Engineer: The target is an HTH crp-type domain-containing protein from Rhizobiaceae, possibly just one domain of it: MYREPSSFDTDQRKSELSIARKRVFPAGSILFEPEGRSCVLFFISGWSVSRKILANGTRIVIEFMLRGDMVWTLSSDMTQETIQALSDVTAYEFPVPPGTRGPDLSPRIQQNFVHEMLKRQARLTERLANIARRDALERTGHLLLELAVRAGKPDRPGFDGFECPLTQSDIGDAVGLSSVHINRVLKEMRLKGLLSFRNGIVEFLDRRRLAELVDFDPGYLSTNPG

The starting design is a 91-residue minibinder: SASGPIGTVEREDGFFIIQVSPDPDVNITFDVDELLDRIQAVIDEYVPFGLDPLYFIFGLFIVEEDEDVDEETSEAFEAAIEAVLDEFANQ

The two are predicted to dock like this:
Amino acid sequence: MYREPSSFDTDQRKSELSIARKRVFPAGSILFEPEGRSCVLFFISGWSVSRKILANGTRIVIEFMLRGDMVWTLSSDMTQETIQALSDVTAYEFPVPPGTRGPDLSPRIQQNFVHEMLKRQARLTERLANIARRDALERTGHLLLELAVRAGKPDRPGFDGFECPLTQSDIGDAVGLSSVHINRVLKEMRLKGLLSFRNGIVEFLDRRRLAELVDFDPGYLSTNPG
Amino acid sequence: SASGPIGTVEREDGFFIIQVSPDPDVNITFDVDELLDRIQAVIDEYVPFGLDPLYFIFGLFIVEEDEDVDEETSEAFEAAIEAVLDEFANQ
């Protein structure tokens, strides 16, 4: 680099620093709609969903965002997705000026975006495989196992499960099944001693057996997917 | 020495949120890249103790605490980051 330091250079570097703001979104509120603000959202707590409404009025879930996830709203805007809180959500919002491109970012920022994009791609690839080739029980079980890993260990010793604010309609929209079909599958899994989903709590009655049955391997959820 | 803080470190829900945010109306008297490198060095020192770095935006660092990290380690990390921020604020 040939540019000499100066007060102008210091001011330019200062302008490259963005100020993240803490945002609180009550359950049901909208975090982003198409043509909304260009920013990065880093999720501290709570559950959010990215949805798309097709021309025929059918609603699908594209992805869930949980604690520790990140989304650049430009991605959601490109695909006409809306982001909505499913529970109370706390997130940090980092503005990104419209027209910002990857090569215009510092190497550290570029590396972070690549890692987040790779993690997102891995999850979407597994969702595609899930929808394309797995049956209803497998789709549902695989999704809940994924979400259990992403939700992290509960702070309740001896409890194997997680708090899950998803409705059966949300699950159905995520795996391409009706809410009636999801209800039937959840009953089947309970009767088989695999898991119980009641009162917003998913409890694994036999997590290892469920994981084997649905061919779940958490390797794609690594925080270091390199 | 500089007037006012040049950044913050906050601990929330198992994350450390570290932000370099100097007052926009005041000329910076420190090397921003050096500050960021110093913060990264502290983060790297604590990775073996269960603090996982997540980086995505210039001047913002997010570090996740593993469930097994003891409170003394978390407090020492926070203090080390605060010390770096204070050092550069007093240049």

Where does it sit?

Analyst: Against target strands bearing V40, F42, I44, M70, Y92 and F94, with target K14, L17, K22, R67, R108 and N112 around them. Structures and effects on binding are all computational predictions, not measurements. Each variant is compared with the parent, the best design so far.

Engineer: What do the binder edits E12L, P24D and I57M do?

Analyst: The variant scores level with the parent, which stays. Strand residue 12 loses its salt bridge to target K22, but binder E10 forms one, perhaps compensating. Loop residue 24 keeps its backbone hydrogen bond to target K14, and the longer M57 extends to target V40 and M70.

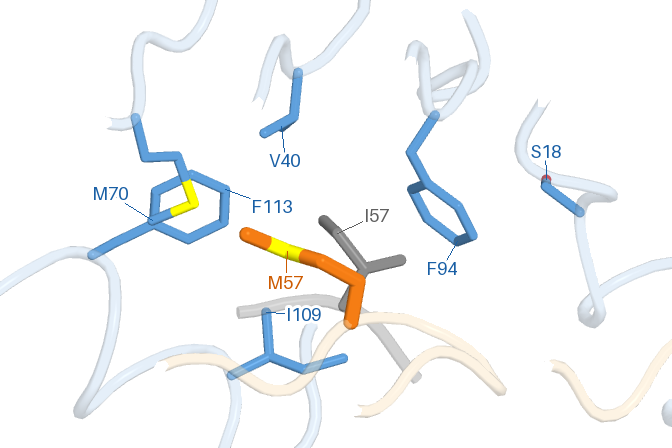
I57M near target V40, M70 and F94, with the old side chain gray, the new one orange and target residues blue. Dashes in these pictures mark polar contacts in a single prediction; the text counts only contacts that most of the models share.

Engineer: And Y55W, F58V and E64L?

Analyst: Predicted affinity falls sharply. In the parent, Y55 meets target N112, F58 lies against target E16, L17 and I109, and E64 pairs with target R67. The variant cannot be placed reliably, so contacts cannot identify the cause.

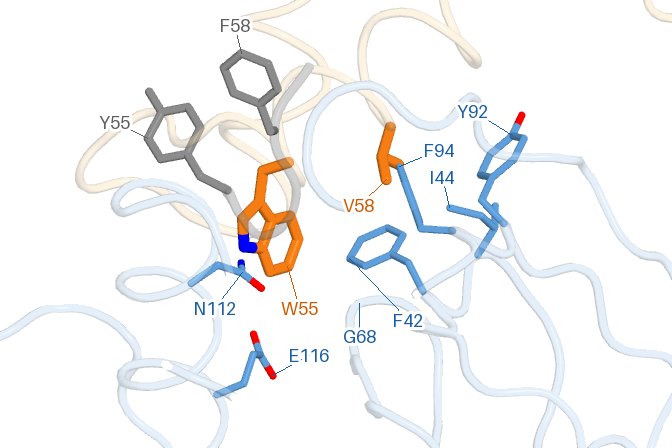
Y55W and F58V, with target F42, F94 and N112.

Engineer: What about F15Q with N27Y?

Analyst: It scores far below the parent, with no dependable pose. Binder F15, on a strand, rests against target F42, I44 and R67, while loop residue N27 has no steady partner. Putting polar glutamine on that largely hydrophobic patch is the likelier problem.

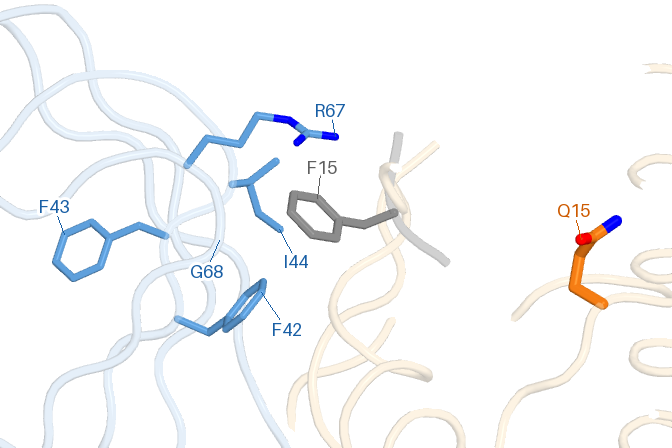
F15Q laid onto the parent's pose, beside target F42, I44 and R67.

Engineer: How do I28E and F58N fare?

Analyst: Predicted binding is about unchanged, and the parent stays. Loop residue 28 trades packing against target T10 and K14 for a backbone hydrogen bond to K14. Binder N58 leaves target L17 and I109 but hydrogen-bonds to the E16 backbone, suggesting that this loop position can do without a ring.

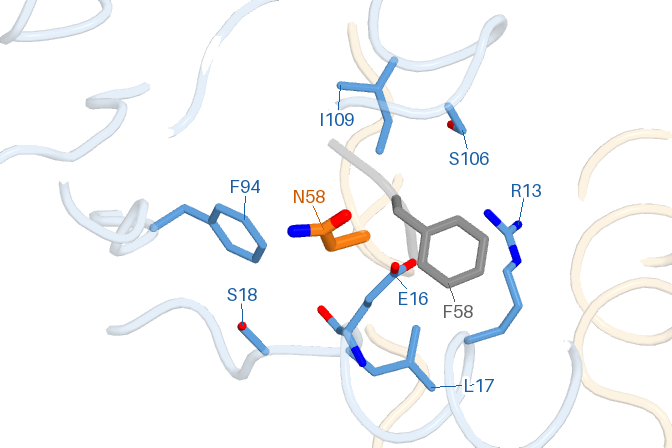
F58N among target E16, L17 and I109.

Engineer: Take F15L, F58V and E67R.

Analyst: The calculation disfavors them. Binder L15 misses target F42, and V58 loses target L17 and I109, so reduced hydrophobic contact may be the cost. Binder loop residue 67 only grazes the target either way.

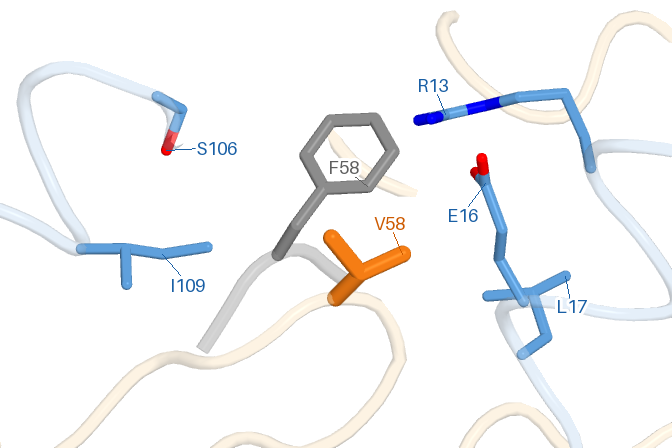
F58V with target E16, L17 and I109.

Engineer: What of E12A, F15Y and E67I?

Analyst: That variant is far less likely to bind, by the model, and its placement is uncertain. Alanine cannot keep the salt bridge to target K22, and tyrosine may push a hydroxyl into the patch around target F42 and I44. Neither explanation is isolated.

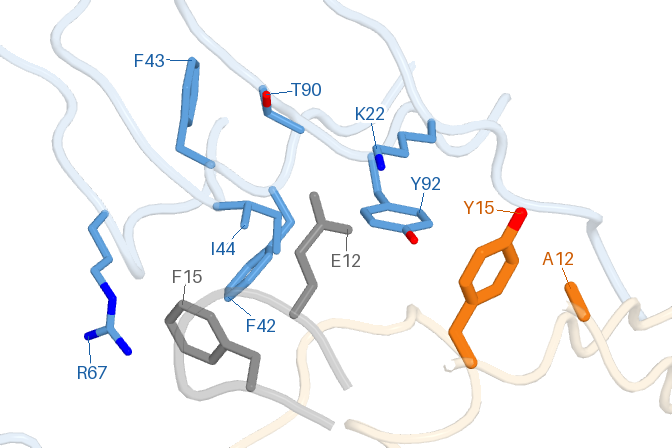
F15Y and E12A laid onto the parent's pose, near target K22, F42 and I44.

Engineer: And Y55F with F56Q?

Analyst: This pair scores above the parent and is carried forward. Strand residue 55, previously against target N112, now also reaches V40, F42 and M70, plausibly because a ring without a hydroxyl suits those nonpolar side chains. Where binder F56 only brushed the target, Q56 lies against R108 and makes a backbone hydrogen bond to N112. Either edit could contribute.

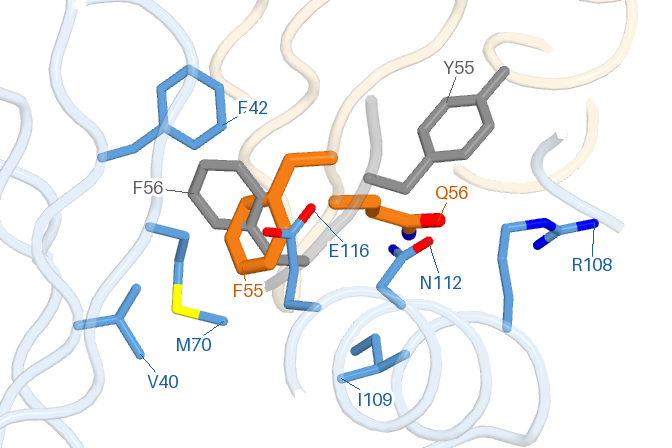
Y55F and F56Q beside target V40, F42, M70, R108 and N112.

Engineer: What happens with E12I, F15V and Q56R?

Analyst: They are predicted to weaken binding greatly, leaving no trustworthy pose. Isoleucine cannot pair with target K22, valine may be too short to cover target F42, and arginine could repel target R108. These are inferences from the parent's contacts.

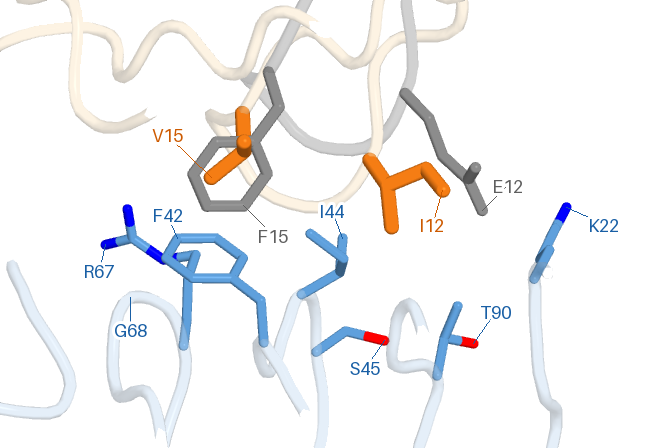
F15V and E12I, with target K22, F42, I44 and R67.

Engineer: How about Q40D, F55Y and Q56F?

Analyst: Predicted affinity falls. Helix residue 40 swaps a hydrogen bond to target R108 for a salt bridge, and binder F56 contacts target R108 and I109. Binder Y55 gains a hydrogen bond to target E116 but loses V40. The new polar contacts apparently do not repay what is lost.

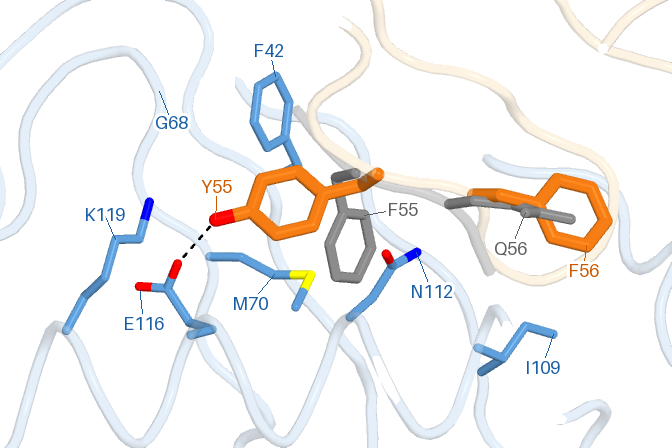
F55Y and Q56F near target F42, M70, N112 and E116.

Engineer: And G14P, Q56L and E64V?

Analyst: The variant scores below the parent, and the binder shifts. L56 loses target R108, while V64 gives up the salt bridge to target R67. Binder D13, next to the new loop proline, also loses its backbone hydrogen bond to that arginine. Loosening this edge may explain the result.

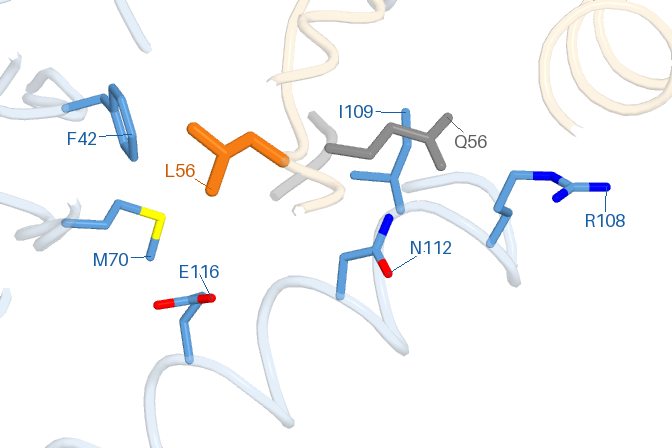
Q56L beside target R108, I109 and N112.

Engineer: What do S21G, P22A and F58E give?

Analyst: A design less likely to bind, by the model. Loop residues G21 and A22 only skim the target, and the proline's contact with target L17 is gone. Binder E58 still meets target F94 but sits near E16, where like charges may repel.

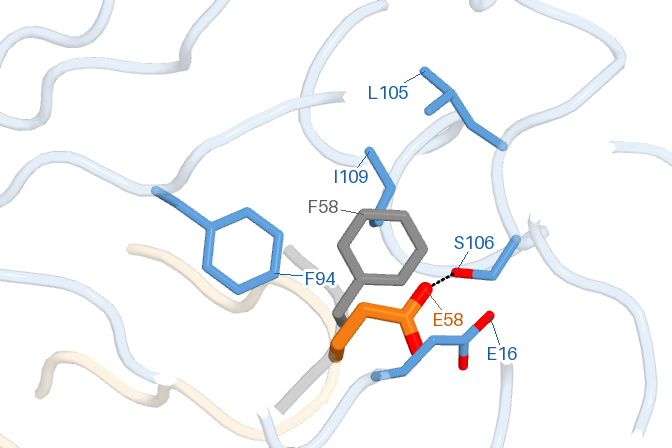
F58E with target E16, F94 and I109.

Engineer: Take E12H with D33S.

Analyst: The pair is disfavored by the calculation. Binder residue 12 loses its salt bridge to target K22, and helix residue 33 loses its own to target R13. Binder E10 again picks up K22, apparently without making up the difference.

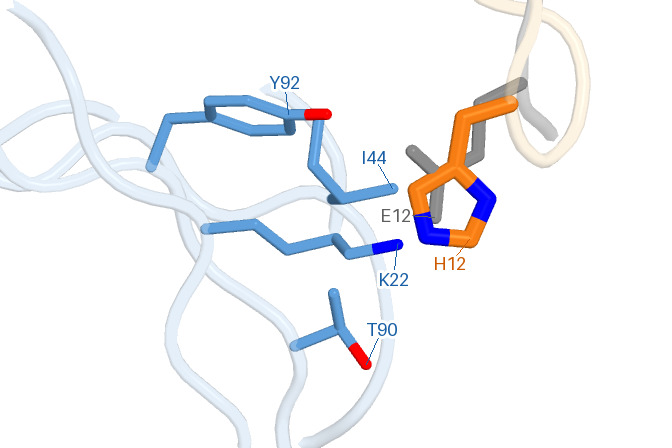
E12H near target K22, I44, T90 and Y92.

Engineer: What about D13N, P24Q and F58G?

Analyst: Predicted affinity rises, and this becomes the parent. Loop residue N13 keeps the backbone hydrogen bond to target R67 and adds a bond to the target I44 backbone; its amide can donate hydrogen bonds, which aspartate cannot. Binder Q24 retains the backbone bond to target K14. G58 gives up close packing against target F94 and L105, so contacts do not explain any benefit there.

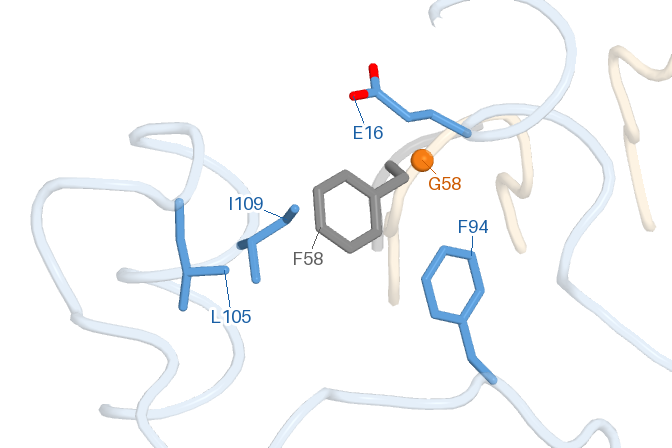
F58G beside target F94, L105 and I109.

Engineer: And N13D with G58E?

Analyst: That scores below the parent. Binder D13 loses the bond to the target I44 backbone, which fits a preference for the amide. E58 gains a salt bridge to target R13 and contact with F94, but its effect cannot be separated.

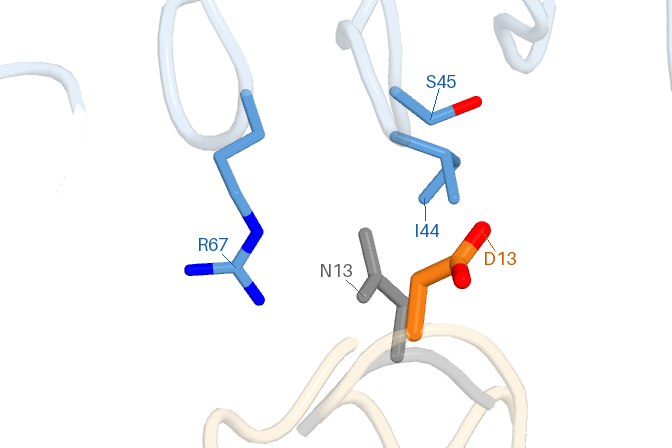
N13D with target I44, S45 and R67.

Engineer: How do N13I and I62Y fare?

Analyst: Predicted affinity drops steeply, and no reliable pose emerges. Isoleucine removes the binder's amide near target I44. Strand residue I62 lies against target F42 in the parent, where tyrosine may be too bulky.

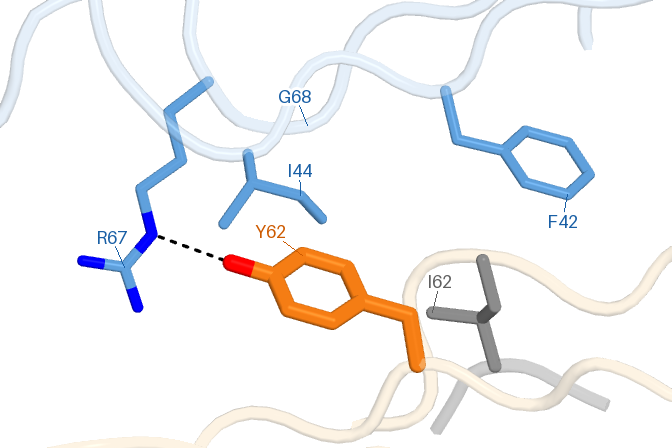
I62Y near target F42, I44 and R67.

Engineer: What of Q19L and L54A?

Analyst: They are predicted to strengthen binding and are kept. Both are strand positions. L19 touches target A20 more lightly than glutamine did, A54 still meets target F42, and binder Q56 loses its backbone bond to target N112. The contacts do not explain the gain.

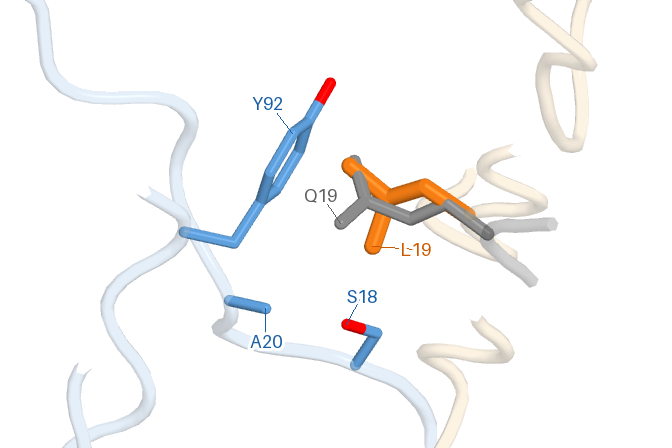
Q19L beside target S18, A20 and Y92.

Engineer: And A54L with F55Y?

Analyst: The calculation disfavors the pair. Binder L54 gains a backbone hydrogen bond to target N112, but Y55 no longer rests against target F42 or N112, and Q56 loses target R108. The hydroxyl again seems to suit this patch poorly, though it is never changed alone.

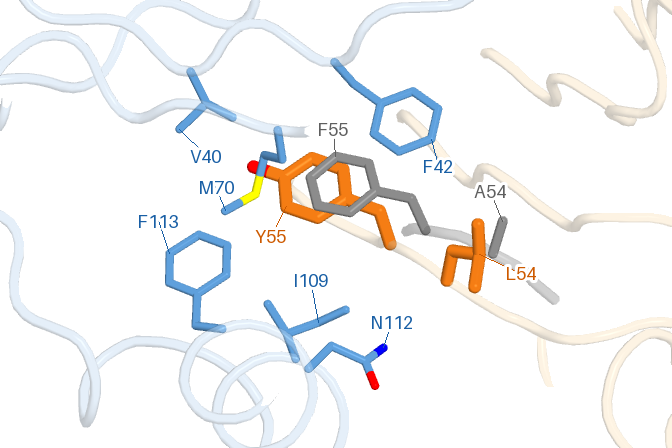
F55Y and A54L, with target V40, F42, M70 and N112.

Engineer: Which design is best overall?

Analyst: The one carrying D13N, Q19L, P24Q, L54A, Y55F, F56Q and F58G. It scores far above the start, with a confidently predicted interface: SASGPIGTVERENGFFIILVSPDQDVNITFDVDELLDRIQAVIDEYVPFGLDPAFQIGGLFIVEEDEDVDEETSEAFEAAIEAVLDEFANQ

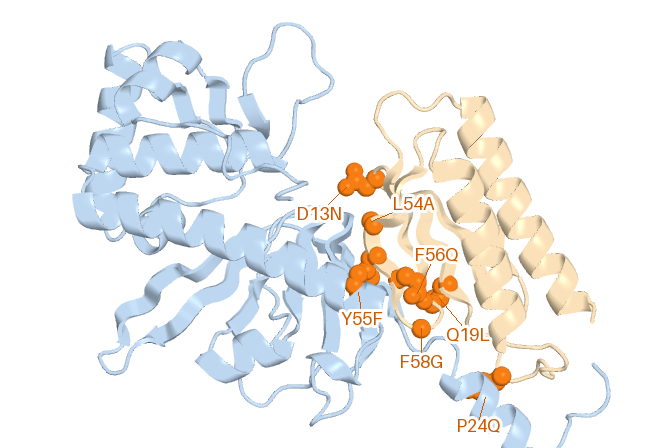
The final complex, with the target pale blue, the binder pale orange and side chains that differ from the start as orange spheres.

Engineer: So what does this target want from a binder?

Analyst: The predictions favor hydrophobic cover for its strands: binder F15 on target F42 and I44, and F55 on target V40, F42 and M70, supported by binder I17, A54, I57, L60 and I62. Around that, they favor an amide at binder 13 for the target I44 backbone, glutamine at 56 against target R108, and glutamates at 12 and 64 for target K22 and R67. The binder loop around 24 holds target K14 through backbone bonds and accepts different side chains, while position 58 needs no ring.

Edits come in groups, so individual preferences remain inferences. The predictions argue most consistently against replacing binder F15, and also against tyrosine at 55 or 62, glutamate at 58, and stripping away the flanking salt bridges.